# Binding a strand edge on a Priestia DUF4825 protein

The edge of a β-sheet offers backbone hydrogen bonds, but water competes for them, and a binder must also suit the side chains alongside. On this DUF4825 domain-containing protein from Priestia, those include acids, amides, small alanines and a tyrosine, all close together.

Target sequence: MKKIYASLTLCTLLTCLSGCAYAPHNNLSAERVSASSIQHTSSKHEASVEEITNKLPGHVYLKGIAFQDTQKPYYLAINYAAINNQHTFEKSWTSVKTKRILLHNATILLSAVQNADSVHFTINTTVPQTITITRKELTDFYGIDLRNYNDVKQVWKEKFEGQQEKIEEFYDAHPITEMQ

Starting minibinder, 70 residues: MPIRFRFILRDDDFDEEDYLEYYLEAIPVVREIVREQLPGASEEERRRLFRRALEQLAEDLRRAYERRRR

The two are predicted to dock like this:
């Protein structure tokens, strides 16, 4: 108890001052990427993938993107990590927020990137986390291939924003795991 | 066509320390990606792809750094 108490006290004070400066809630907004921008990026992968990813929730923590589009299945990999402060990063990537951000970002990416068959996320928390979300898994979850939605942002807003345990349902079947 | 990766950096200014930090932080990520691309492969095949992926990462980082410094 005393060790936990002292750690929580220090982190609380630093988080209050640093968290306001970073405005992390703006980075979690699903509305940063317009539907028209997503629709226009259906061609090749590199330029459109980078532009989309740089505008998604969590982008201030984006360290890099890797794309394997030479042999099917095509893989998109997104790496998130701390910028300046590991504790600030970890508070922005709580279990609930991480689940929301990753399912949202996979939804947008697999709607817009025609040739991606999966998206792999790495979250460099102290115990690193990873998940691969496939187009098939999202198709089964949504009931339709995401490339066939007219407005995937509106679909996300209607089904998941501020609402639910629907997000948790995805991860009950497809858990985030520890990276080895 | 053999499996190849393209590594895409943020469009930010990098100094030499940021470049090295990114490379070192990416090593376990690259290992994870390679493992998923070759799930049934031998350790030798995974090691070869891993080495190539790290070489591709280093080259992509060098190109990104040089573009920003011109």
């Amino acid at each position: 108890m005393k060790k936990i108490y002292a750690s929580l006290t220090l982190c609380t004070l630093l988080t209050c001052l640093s968290g306001c400066a970073y405005a992390p809630h703006n980075n979690l907004s699903a509305e940063r990427v317009s539907a028209s921008s997503i629709q226009h990026t259906s061609s090749k992968h590199e330029a459109s993938v980078e532009e989309i990813t740089n505008k998604l929730p969590g982008h201030v923590y984006l360290k890099g993107i890797a794309f394997q589009d030479t042999q099917k299945p095509y893989y998109l990999a997104i790496n998130y990590a701390a910028i300046n402060n590991q504790h600030t990063f970890e508070k922005s990537w709580t279990s609930v927020k991480t689940k929301r951000i990753l399912l949202h970002n996979a939804t947008i990416l697999l709607s817009a990137v025609q040739n991606a068959d999966s998206v792999h996320f790495t979250i460099n928390t102290t115990v690193p986390q990873t998940i691969t979300i496939t187009r098939k898994e999202l198709t089964d979850f949504y009931g339709i291939d995401l490339r066939n939605y007219n407005d995937v942002k509106q679909v996300w807003k209607e089904k998941f924003e501020g609402q639910q345990e629907k997000i948790e349902e995805f991860y009950d079947a497809h858990p985030i795991t520890e990276m080895q | 066509m053999p499996i190849r990766f393209r590594f895409i950096l943020r469009d930010d200014d990098f100094d030499e320390e940021d470049y090295l930090e990114y490379y070192l932080e990416a090593i376990p990520v690259v290992r994870e990606i390679v493992r998923e691309q070759l799930p049934g492969a031998s350790e030798e095949e995974r090691r070869r792809l891993f080495r190539r992926a790290l070489e591709q990462l280093a080259e992509d980082l060098r190109r990104a750094y040089e573009r920003r410094r011109r």

The binder lays a short strand against target Ile65 and Phe67, while its first helix crosses the sheet near target Tyr75. All structures and binding effects here are computed, and none is an experimental measurement. Each step applies changes chosen by a script to the reference, meaning the best design so far.

## The binder's strand and its flanking loops

Changing binder Asp12 to Asn increases predicted affinity. Neither residue makes a lasting target contact from this loop, but the pose shifts and binder Glu36 gains a hydrogen bond to target His120. Shedding a negative charge may suit the acidic parts of the site, though no direct contact explains the gain. Asn12 enters the reference.

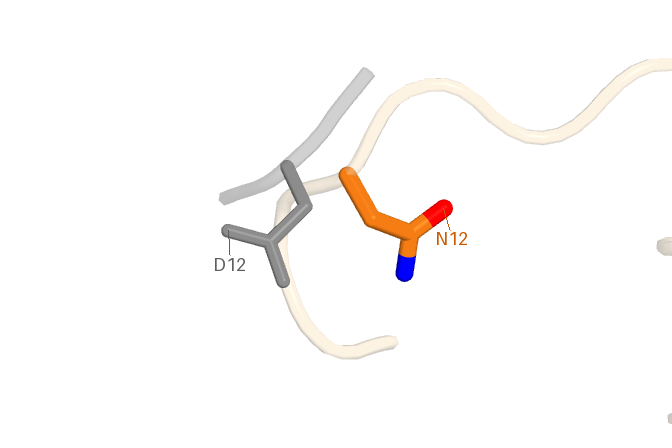
Binder Asp12 to Asn, with the old side chain gray and the new one orange; target residues, blue in the close-ups, are too distant to appear here. Only one of the repeated predictions is pictured each time, with dashes for its possible hydrogen bonds; the text counts only contacts that most of the models share.

Binder Ile8 to Arg ranks far worse. This strand isoleucine rests against target Glu46 and Glu50 and pairs its backbone with target Ile65, whereas the variant has no reliable placement. Arginine might seem a natural partner for two glutamates, but a compact, β-branched side chain probably supports the strand better.

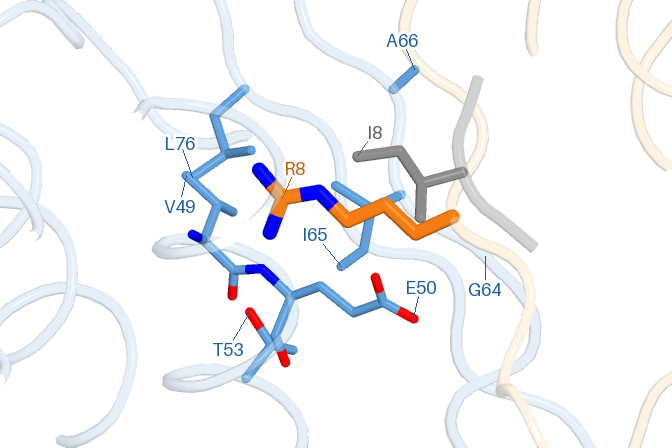
Binder Ile8 to Arg, overlaid on the reference pose near target Glu50, Thr53 and Ile65.

With Arg10 to Pro, the design is expected to be a much weaker binder. The loop arginine touches target Val60 and Leu62, hydrogen-bonds to the Val60 backbone, and shares a backbone hydrogen bond with target Lys63. The variant's pose is uncertain. Proline has no hydrogen-bond donor in its backbone or side chain, which may be costly in this arrangement.

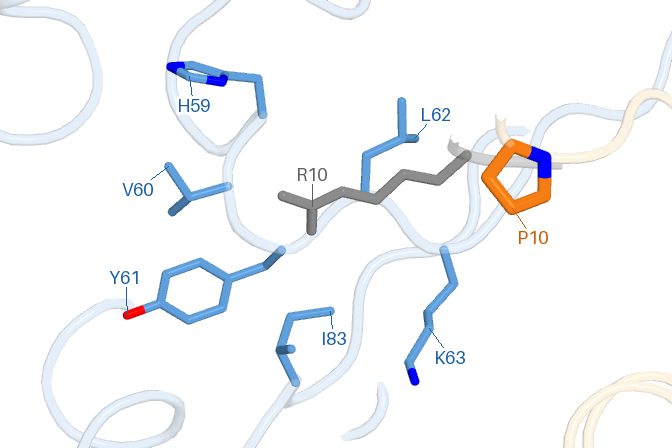
Binder Arg10 to Pro, overlaid on the reference pose near target Val60, Leu62 and Lys63.

Predicted affinity decreases sharply on changing binder Phe5 to Gln. The ring, just ahead of the strand, lies against target Gln68, and without it no dependable pose emerges. A flexible, polar amide is probably a poor substitute for that broad aromatic surface.

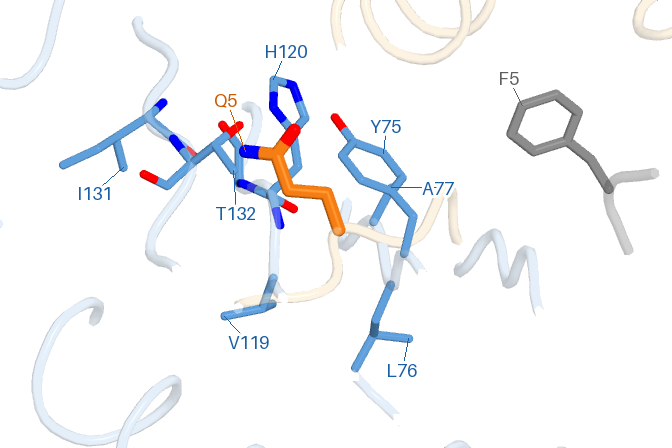
Binder Phe5 to Gln, overlaid on the reference pose with target Tyr75, Ala77 and His120.

Binder Arg4 to Gly is computed to be favorable. This loop position keeps its backbone hydrogen bond to target Thr70 but stops packing against it. As the pose shifts, binder Phe5 reaches target Tyr75, binder Val29 meets target Asn79, and binder Tyr22 hydrogen-bonds to the backbone of target Lys63. Binder Ile33 leaves target Ala77, and binder Arg10 loses its backbone bond with target Lys63. Glycine's flexibility may permit this resettling, and Gly4 is carried forward.

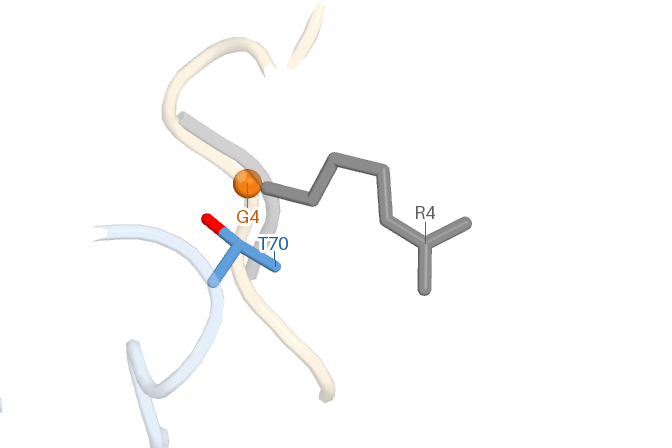
Binder Arg4 to Gly beside target Thr70, with the earlier binder overlaid on the new pose.

Together, binder Gly4 to Asp and Asp11 to Pro are expected to hurt greatly. In the reference, Gly4 bonds through its backbone to target Thr70, while Asp11 has no consistent partner. The variant cannot be placed with confidence. Both changes restrict the loops flanking the strand, so either could be responsible.

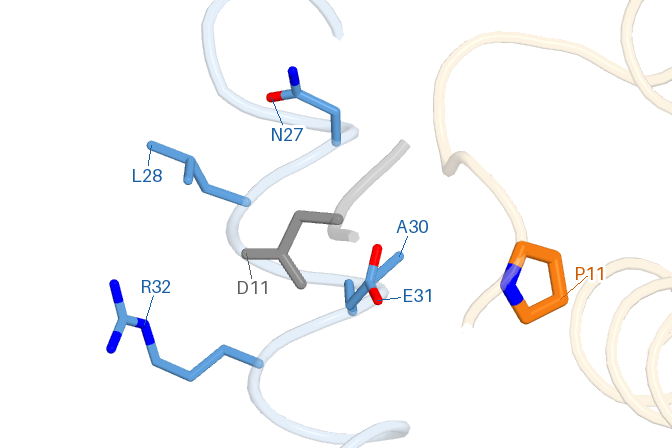
Binder Asp11 to Pro, overlaid on the reference pose with target Asn27, Glu31 and Arg32.

Combining binder Arg10 to Pro with Arg69 to Gln ranks better. Pro10 gives up the hydrogen bond to target Val60 and extends its packing from target Leu62 to Lys63 and Gly64. Position 69, in the second helix, has no persistent contact before or after. The shifted pose also brings binder Met1, Arg6 and Glu16 against target Thr70, Phe67 and Ser7, respectively.

Why does proline fare differently now? The backbone bond to target Lys63 is already absent from the Gly4 reference, so proline may have less to disrupt. That is an inference, and a contribution from Gln69 cannot be excluded. Both changes join the reference.

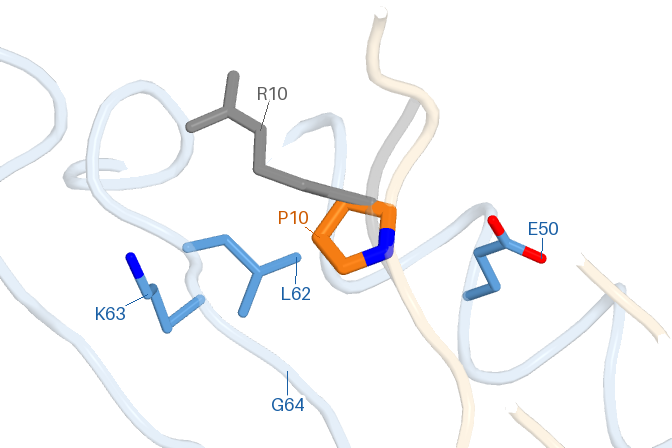
Binder Arg10 to Pro near target Leu62, Lys63 and Gly64, with the earlier binder overlaid on the new pose.

## The binder's helices and the target's acidic patch

Binder Gln37 to Met is computed to be highly unfavorable. From the first helix, the glutamine hydrogen-bonds to target Gln68 and leans on target Tyr75. Methionine has similar reach but lacks the amide, and the variant finds no convincing pose, suggesting that the hydrogen bond helps position the helix.

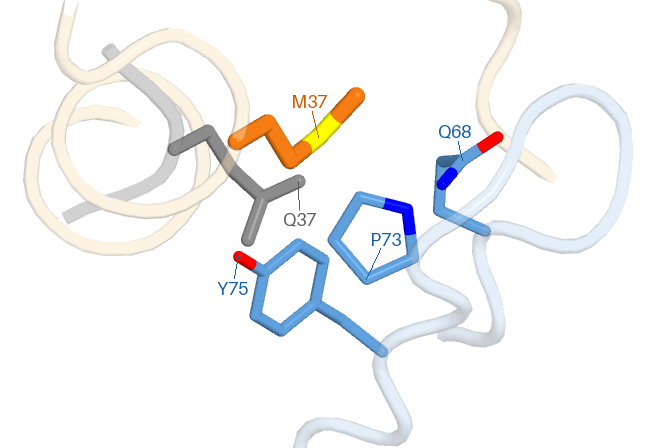
Binder Gln37 to Met, with target Gln68, Pro73 and Tyr75.

Changing binder Glu32 to Leu and Glu59 to Ile greatly decreases predicted affinity. Glu32, in the first helix, contacts target Met179, while Glu59, in the second, only grazes target Ser18. Leucine beside methionine sounds reasonable, yet the variant's placement is unreliable. The contacts do not reveal which change is at fault.

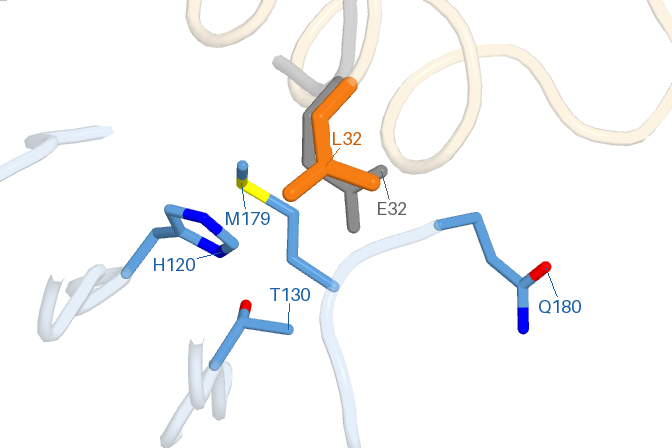
Binder Glu32 to Leu, overlaid on the reference pose near target His120, Met179 and Gln180.

The step pairing binder Arg6 to Leu with Tyr65 to Arg ranks much worse. Arg6 forms salt bridges from the strand to target Glu46 and Asp69 and pairs its backbone with target Phe67. Binder Tyr65, in the second helix, covers target Leu10. No trustworthy pose remains. Leucine cannot form salt bridges and arginine is a less natural partner for a hydrophobic residue, so both changes may contribute.

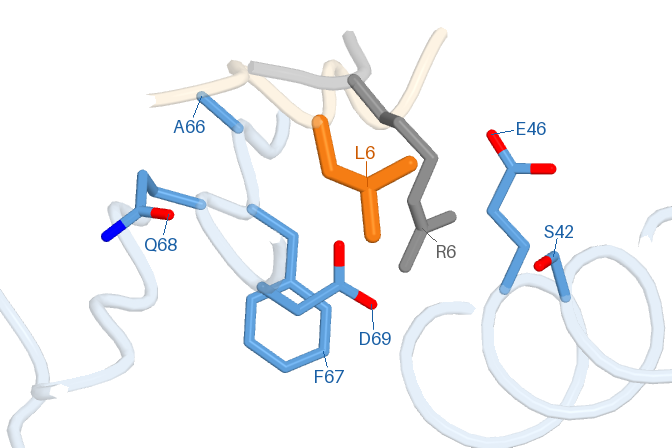
Binder Arg6 to Leu, overlaid on the reference pose near target Glu46, Phe67 and Asp69.

Val29 to Met with Glu59 to Ile is expected to give a far weaker binder. In the first helix, methionine keeps valine's contact with target Asn79, while binder position 59 brushes target Leu17 instead of Ser18. The pose moves, however, separating binder Arg6, Glu16 and Leu20 from their packing with target Phe67, Ser7 and Thr9. Those losses may explain the decline. Ile59 features in two unfavorable pairs, but neither isolates it.

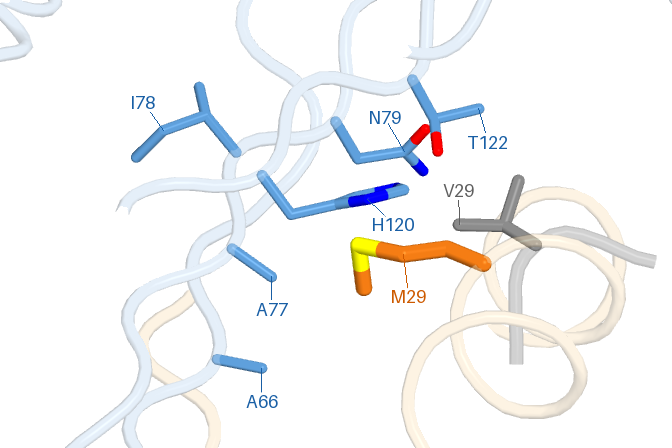
Binder Val29 to Met, with target Ala77, Asn79 and Thr122.

## The strand edge and the surface around target Gln68

Binder Ile8 to Arg, accompanied by Asp15 to Ser, is computed to be strongly unfavorable. Ile8 now nestles against target Glu50 and Ile65, retaining its backbone pairing, while the binder's loop residue Asp15 has no regular contact. The variant has no well-defined pose, so removing that acid apparently does not compensate for arginine.

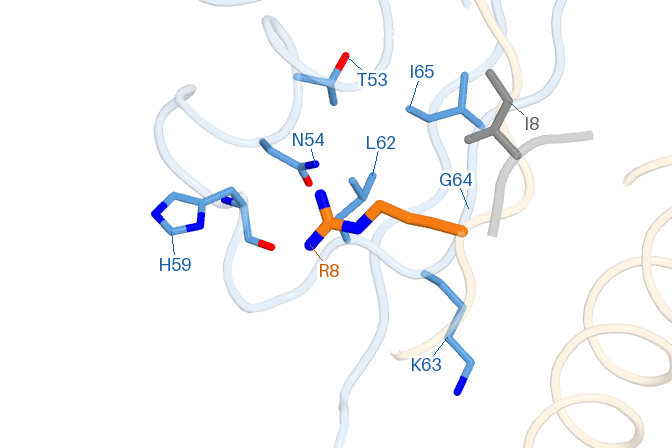
Binder Ile8 to Arg, overlaid on the reference pose with target Thr53, Leu62 and Ile65.

Applied alone to the current reference, binder Ile8 to Arg again ranks far worse. The fit against target Glu50 and Ile65 gives way to an uncertain placement. Unlike proline at position 10, this change fares badly in both backgrounds, which points to a local preference for a compact, nonpolar residue.

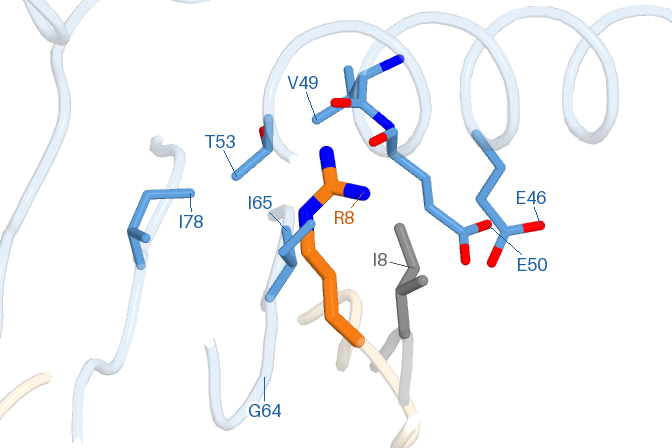
Binder Ile8 to Arg, overlaid on the reference pose near target Glu46, Glu50 and Ile65.

For binder Phe5 to Tyr plus Gln37 to Val, predicted affinity decreases steeply. Both original residues contact target Gln68, with Gln37 also touching target Tyr75, and the variant has no credible pose. Valine, like methionine earlier, removes the amide at position 37. That could be enough, so tyrosine's own effect remains unknown.

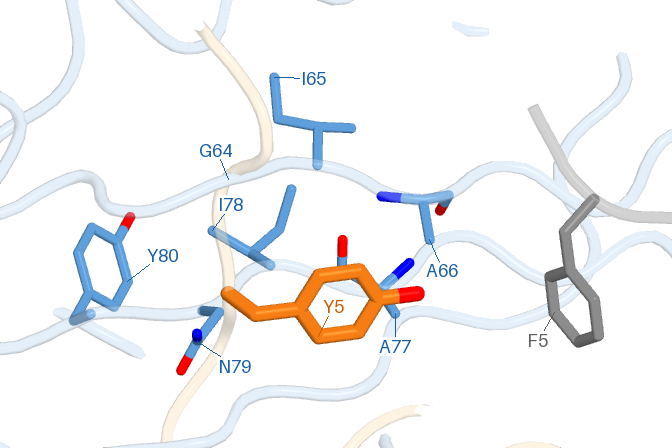
Binder Phe5 to Tyr, overlaid on the reference pose with target Ala66, Ala77 and Asn79.

Binder Ile3 to Thr is expected to hurt badly. This isoleucine in the N-terminal loop sits against target Gln68 and Gln71, and the threonine variant cannot be positioned reliably. Glutamines offer methylene groups for packing, which the smaller, more polar threonine probably covers less well.

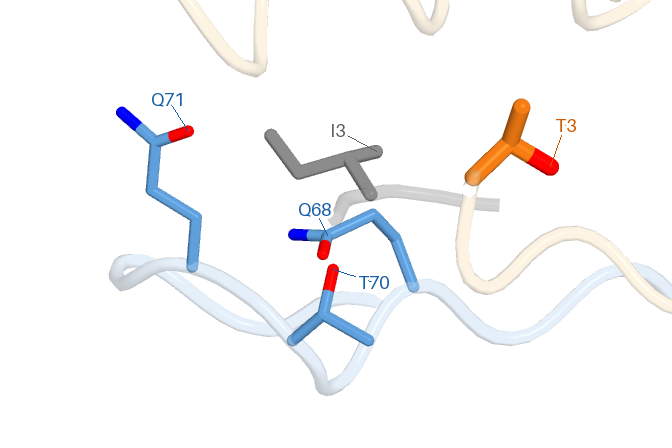
Binder Ile3 to Thr, with target Gln68, Thr70 and Gln71.

## The whole interface

The best design carries Asp12 to Asn, Arg4 to Gly, Arg10 to Pro and Arg69 to Gln. It ranks far better than the start, and its interface is predicted with confidence.

Its sequence: MPIGFRFILPDNDFDEEDYLEYYLEAIPVVREIVREQLPGASEEERRRLFRRALEQLAEDLRRAYERRQR

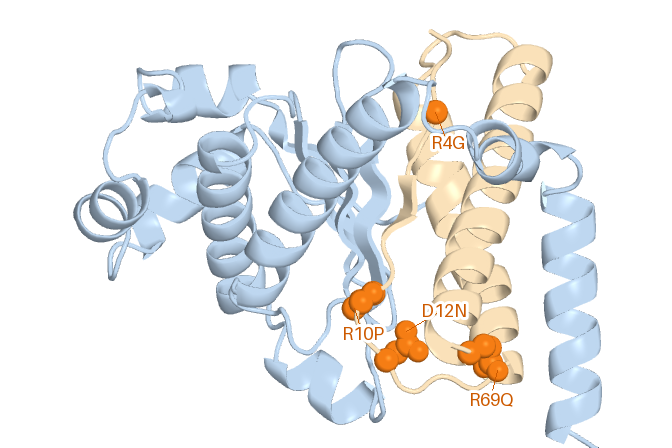
The final complex, with the target pale blue, the binder pale orange and side chains that differ from the start shown as orange spheres.

The predictions favor a binder whose strand pairs with target Ile65 and Phe67. Single changes give the clearest support to nonpolar Ile3 and Ile8, aromatic Phe5, and an amide at binder position 37 that can hydrogen-bond to target Gln68. Paired changes are consistent with keeping a positive charge at binder position 6, facing target Glu46 and Asp69, along with the helix contacts of binder Val29, Glu32 and Tyr65.

In the binder's loops, the predictions favor flexible Gly4 and neutral Asn12, with Pro10 favored only in the company of Gly4 and Gln69. They argue against putting polar or charged residues at binder positions 3, 5 and 8, even beside an opposite charge, and against trading the binder's polar anchors for hydrophobic side chains.